# Side-chain swaps in a minibinder against Escherichia coli GlnK

The starting design was an 87-residue minibinder modelled against the nitrogen regulatory protein GlnK from Escherichia coli, with its first strand paired along a strand of the target. All structures and binding effects described here were computed, and none was measured experimentally.

Target sequence: MKLVTVIIKPFKLEDVREALSSIGIQGLTVTEVKGFGRQKGHAELYRGAEYSVNFLPKVKIDVAIADDQLDEVIDIVSKAAYTGKIGDGKIFVAELQRVIRIRTGEADEAAL

Starting design: MTEAQRQILDVMDELVKETGLSFMVLLEFDEKLKKYSATFYEFLVDDKTRKPVTLLRANRLAEDGQIYFDTEEDVLEAMKKYIEENR

Folding the sequences together gives this model.
């Protein structure tokens, strides 16, 4: 079992969600985050609040998947999030030891 | 700061007054295309800290399906159109 974590540009969230849905992955969680990057050739123009310099809005998507889905998930997420620009983000993959559905007690792949 | 960037900030100042929200434009230049692109962000603001706390929208600015612009002035015009269409 894998935990796939995707950090992407906020305007790509729907594209990634739709791509994951197209292969039957419906359950995901989204977290609003900020990414620090050594980006050049941009201007941060802001009003109405105190803003942290060089931290840009990003979204973090977490999804738990079966091992045999990993290559397909990496492929479709990469394509859906792609702009070709700095800051397109990263996909992180971690091994999951256990998954438990709280409502039912279903374990591991049955809980996915 | 360019004159177009100052005018972008002036438009956002008016939006702050009208809505009480905060706004950011990430303005980028593509060295290969020699063109500009921009993302428009809208946030709720914490009244006590004056920090942005919730991202409401993040949209790439576009004009007739084009997301790359020849000038920063073209970005400004696309932003004005976006604001009018979503007001």
């Amino acid at each position: 079992m894998k935990l796939v974590t995707v950090i992407i540009k906020p305007f790509k969230l729907e594209d990634v969600r739709e791509a994951l849905s197209s292969i039957g992955i419906q359950g995901l969680t989204v977290t609003e985050v900020k990414g620090f990057g050594r980006q050049k050739g941009h201007a941060e123009l802001y009003r109405g609040a105190e803003y942290s310099v060089n931290f840009l809005p990003k979204v973090k998507i977490d999804v738990a998947i079966a091992d045999d889905q990993l290559d397909e998930v990496i492929d479709i997420v990469s394509k859906a999030a792609y702009t070709g620009k700095i800051g397109d983000g990263k996909i992180f993959v971690a091994e999951l030891q256990r998954v438990i559905r709280i409502r039912t007690g279903e374990a591991d792949e049955a809980a996915l | 700061m360019t004159e177009a960037q100052r005018q972008i900030l002036d438009v956002m100042d008016e939006l702050v007054k009208e809505t009480g929200l905060s706004f950011m434009v990430l303005l980028e230049f593509d060295e290969k295309l020699k063109k500009y692109s921009a993302t428009f962000y809208e946030f709720l603001v914490d009244d006590k800290t004056r920090k942005p706390v919730t991202l409401l929208r993040a949209n790439r600015l576009a004009e007739d399906g084009q997301i790359y612009f020849d000038t920063e002035e073209d970005v400004l015009e696309a932003m004005k159109k976006y604001i009018e269409e979503n007001r």

Binder residues F23, V25, L27 and F29 formed backbone hydrogen bonds with target R47, L45, A43 and G41, respectively. The binder's first helix covered target L45, Y46 and R47, and its D13 formed a salt bridge with that arginine. The binder's sheet rested against target P10, F11, Y51, L56 and P57, while binder D30 and Y68 met target K85. Each trial was compared with the baseline, meaning the best design up to that point.

1. Q5M/D30W/R60M ranked lower than the starting design, which remained the baseline. Originally, binder Q5 lay against target L45, binder D30 paired with target K85, and binder R60 rested on target F11. The variant could not be placed reliably on the target, so its contacts were unknown. Trading a salt bridge for a bulky tryptophan may have been costly, but no swap could be singled out.

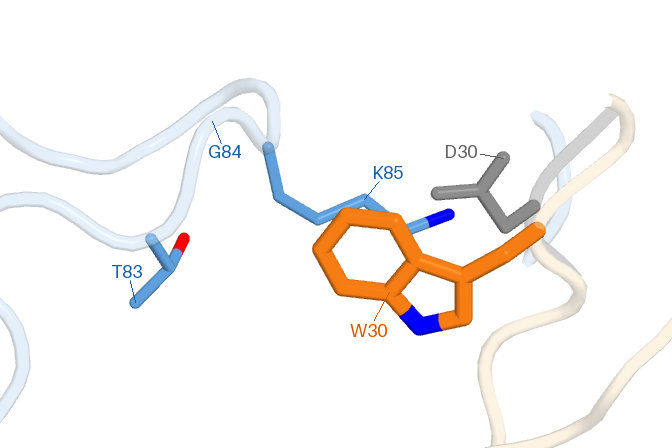
Binder swap D30W near target T83, G84 and K85, with the old side chain in gray, the new one in orange and target residues in blue. Here and below, any dashes link polar atoms that lie close in one sampled model; only those that persist from model to model count as bonds in the text.

2. R50K left computed binding about the same and was not adopted here. The lysine preserved the backbone pairing with target E50 but lacked the arginine's hydrogen bond to the backbone of target G48. Elsewhere, binder S22 reached target Y51, and target K85 gained a hydrogen bond from binder S37 while coming close to the like-charged binder R60. Either these changes offset one another or each mattered little.

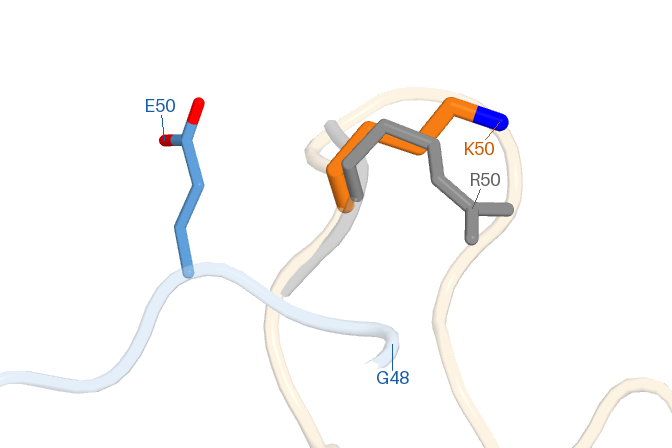
Binder swap R50K with target G48 and E50.

3. L26Y/R50K/R60E was predicted to bind better and became the baseline. Binder Y26 kept the leucine's contacts with target H42 and L56, added E44, and hydrogen-bonded to Q39 and H42. Binder E60 still lay on target F11 and now formed a salt bridge with target K85, as did binder E28, while binder D30 lost its own. Since R50K alone had been neutral, the gain probably came from the larger, polar ring, the charge reversal beside the target lysine, or both.

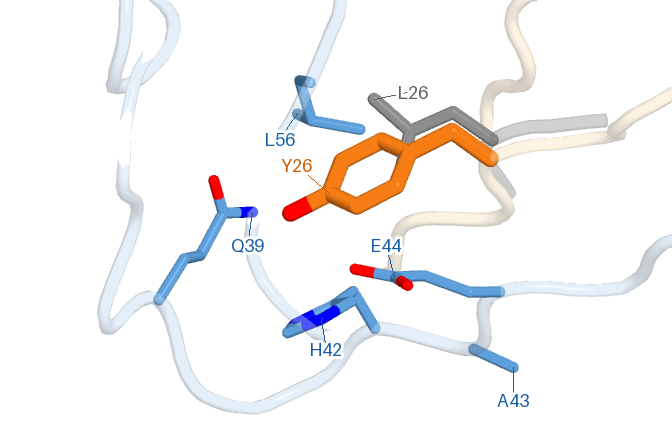
Binder swap L26Y among target Q39, H42, A43, E44 and L56.

4. With T39E/I67S, computed binding went up, and both swaps were carried forward. Binder E39 retained the threonine's contact with target F11 and added a salt bridge to target K9. Binder I67 had only grazed target K85, whereas the serine hydrogen-bonded to it, although binder E28 lost its bridge to that lysine. Supplying polar partners to the target's lysines was a plausible reason for the gain, but the swaps were not tested separately.

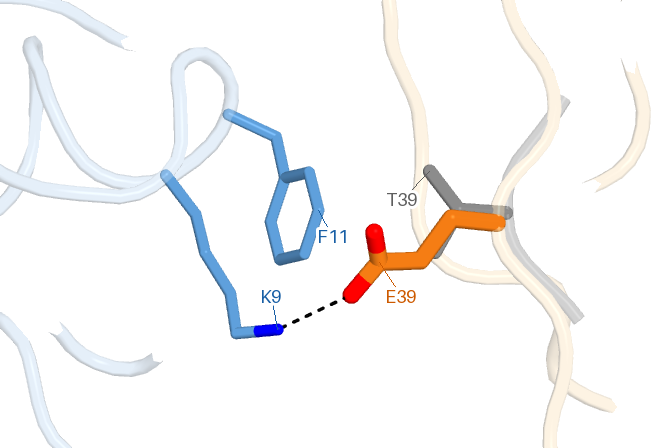
Binder swap T39E beside target K9 and F11.

5. M12K was predicted to diminish binding and was dropped. From the first helix, the methionine had nestled against target L45, Y46 and R47, while the lysine offered only a hydrogen bond to the L45 backbone. Binder V16 also lost touch with target R47 and G48, and a new salt bridge from binder D10 to target R47 did not make up the difference. The site appeared to prefer a nonpolar side chain to a charge, which is costly to remove from water.

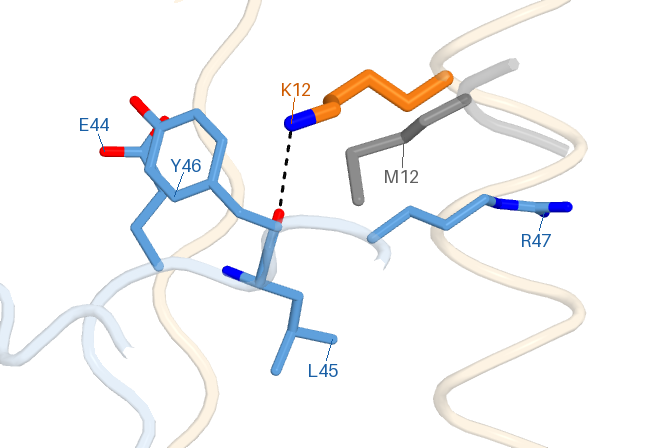
Binder swap M12K with target E44, L45, Y46 and R47.

6. L9V/L27V/S67Q probably ranked lower, so the baseline stood. Binder V9 still touched target L45 and R47, and binder V27 kept the backbone pairing with target A43. Binder Q67, however, lost the serine's hydrogen bond to target K85, and binder A58 shifted from target P10 to F11. The missing bond offered one explanation, though the smaller valines could also have contributed.

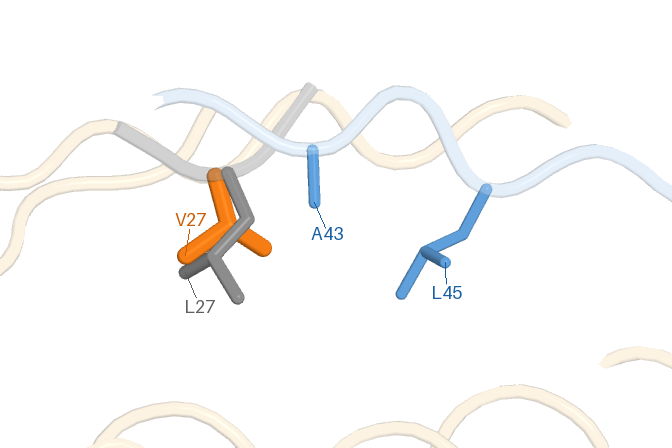
Binder swap L27V next to target A43 and L45.

7. F23Q ranked about level with the baseline and was not kept. The backbone pairing with target R47 survived, although a hydrogen bond from this residue's backbone to target Y51 disappeared. This strand position engaged the target through its main chain, which may explain why it tolerated such a different side chain.

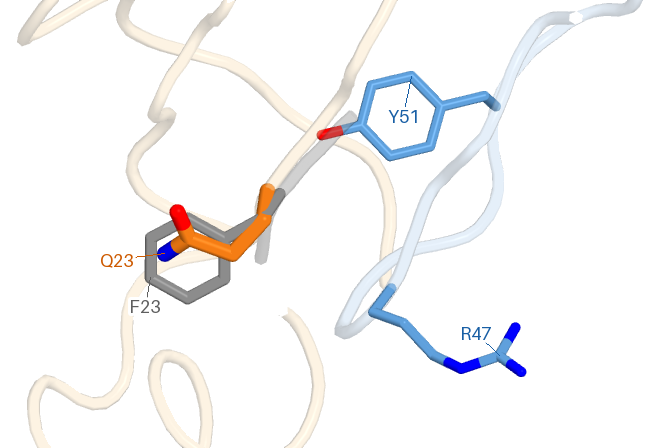
Binder swap F23Q with target R47 and Y51.

8. N59Q was predicted to boost binding and joined the baseline. In the binder's third strand, asparagine and glutamine alike only brushed target F11. Contacts appeared between binder M24 and target P57 and between binder A58 and target F11. A subtle resettling of the sheet was possible, but the swapped residue's own contacts did not explain the gain.

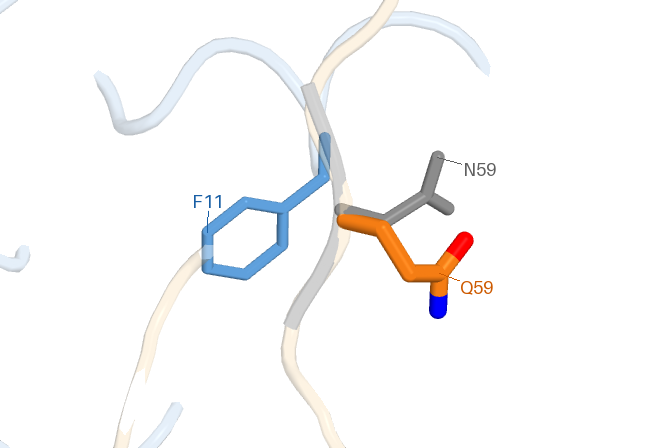
Binder swap N59Q near target F11.

9. Q59I made no appreciable difference to computed binding, and the glutamine stayed. Isoleucine was just as peripheral to target F11, and binder A58 lost its contact with that ring. Because a branched, nonpolar residue did about as well, glutamine's advantage over asparagine was unlikely to depend on its amide.

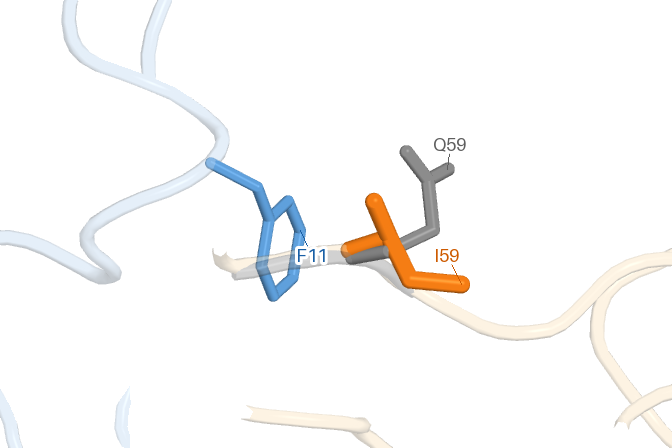
Binder swap Q59I near target F11.

10. Computed binding went down with E60M, and the glutamate was retained. Methionine lay against both target F11 and K85 but could not form the salt bridge with the lysine, and binder E28 lost contact with target I86. This single swap suggested that the negative charge at binder position 60 contributed something that nonpolar contact could not replace.

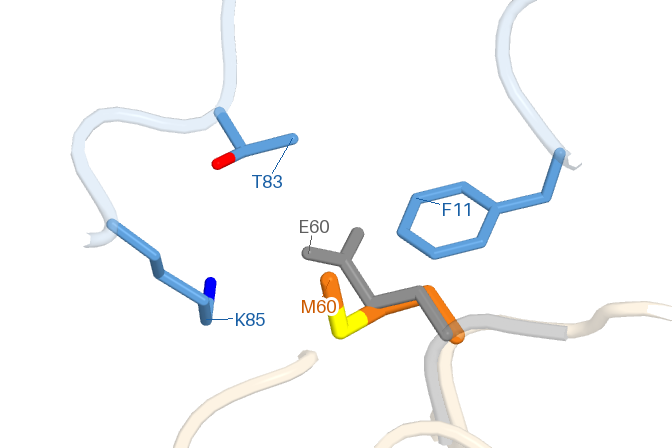
Binder swap E60M with target F11, T83 and K85.

11. The M24I variant was predicted to bind worse and was set aside. From the first strand, methionine had spanned target Y46, Y51, L56 and P57, whereas isoleucine reached only Y51. Binder Y26 picked up a contact with target P57 without rescuing the result. A long, flexible side chain seemed to fill this hydrophobic patch better than a shorter one branched near the backbone.

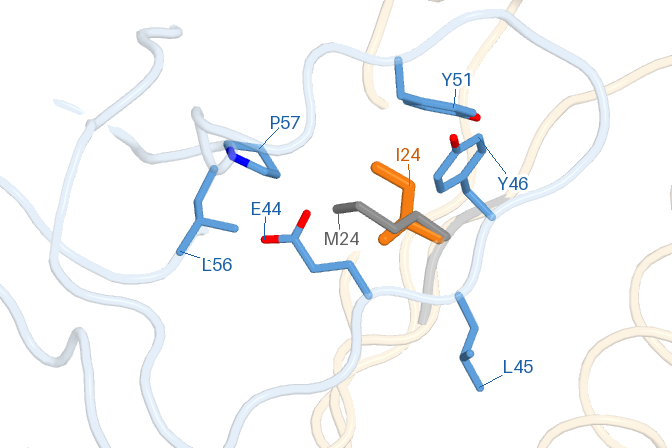
Binder swap M24I amid target Y46, Y51, L56 and P57.

12. D13T ranked roughly even with the baseline, which kept its aspartate. On the first helix, the salt bridge to target R47 gave way to a hydrogen bond with the same residue. Binder M24 and A58 also lost contact with target P57 and F11, respectively. A neutral polar partner apparently sufficed for this arginine.

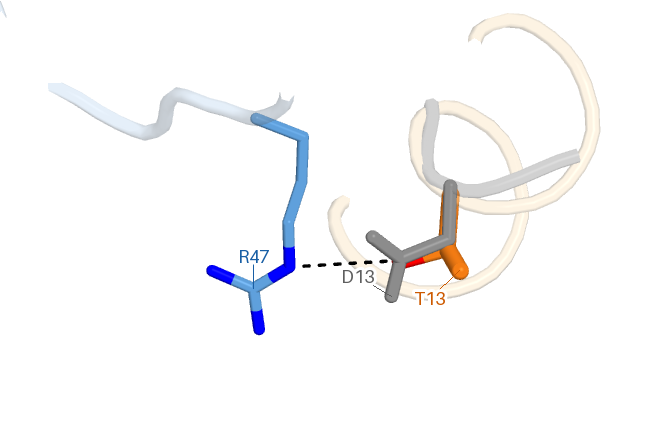
Binder swap D13T beside target R47.

13. L21N ranked higher and was taken into the baseline. This loop residue made only marginal contact with target G48 before and after, and no other contacts changed, leaving the gain unexplained at the interface. Asparagine might have suited the loop's shape or exposure to water better than leucine.

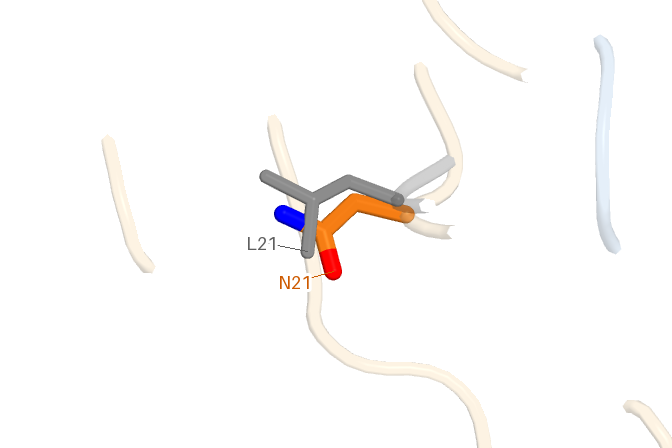
Binder swap L21N, with no target residue near enough to be drawn.

14. After T49R, predicted binding was essentially unchanged, and the threonine was kept. In this binder loop, threonine had skimmed target E50, and arginine was similarly remote from target G48. Binder K50 gained a salt bridge with target E50 and binder Y26 a hydrogen bond to target Q39, while binder V45 lost contact with target A49. The added polar contacts brought no evident net benefit.

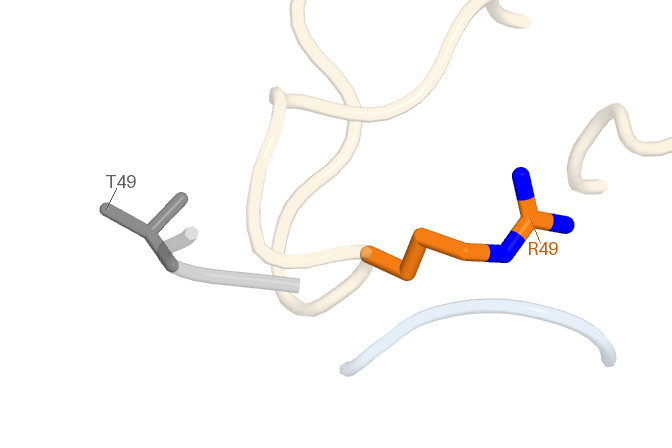
Binder swap T49R, with the old binder laid onto the new pose and no target residue near enough to be drawn.

The best design overall came from trial 13 and carried L21N/L26Y/T39E/R50K/N59Q/R60E/I67S. It ranked far higher than the starting design, and its interface was predicted with confidence.

Final design: MTEAQRQILDVMDELVKETGNSFMVYLEFDEKLKKYSAEFYEFLVDDKTKKPVTLLRAQELAEDGQSYFDTEEDVLEAMKKYIEENR

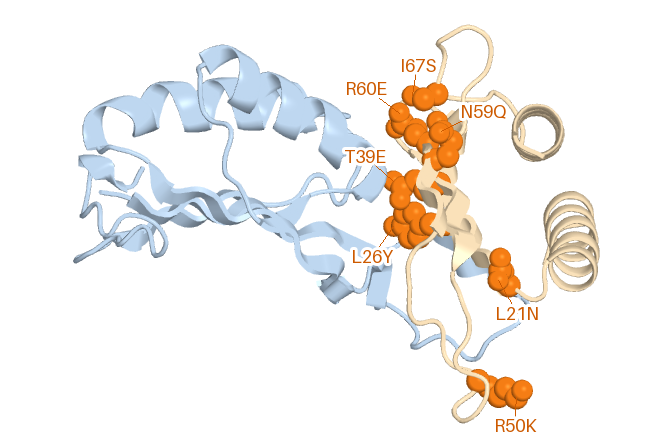
The whole final complex, with the target in pale blue, the binder in pale orange and side chains that differ from the start as orange spheres.

Overall, the predictions favored a binder that paired its backbone at positions 23, 25, 27 and 29 with target G41 to R47 and flanked that pairing with nonpolar contact. Methionine suited binder position 12, over target L45 to R47, and position 24, against target Y46, Y51, L56 and P57. Around target K9, F11 and K85, they favored acidic or small polar side chains, most clearly binder E60, with E39 and S67 supported as a pair. Binder Y26, against target H42, E44 and L56, was supported only in combination, and its hydrogen bonds were absent from the final model. At the margins, asparagine at binder position 21 and glutamine or isoleucine at 59 were preferred for unclear reasons, while positions 13, 23, 49 and 50 tolerated the swaps tried. The predictions argued against lysine at binder position 12, isoleucine at 24, removing the negative charge at 60, the combination Q5M/D30W/R60M and, less certainly, L9V/L27V/S67Q.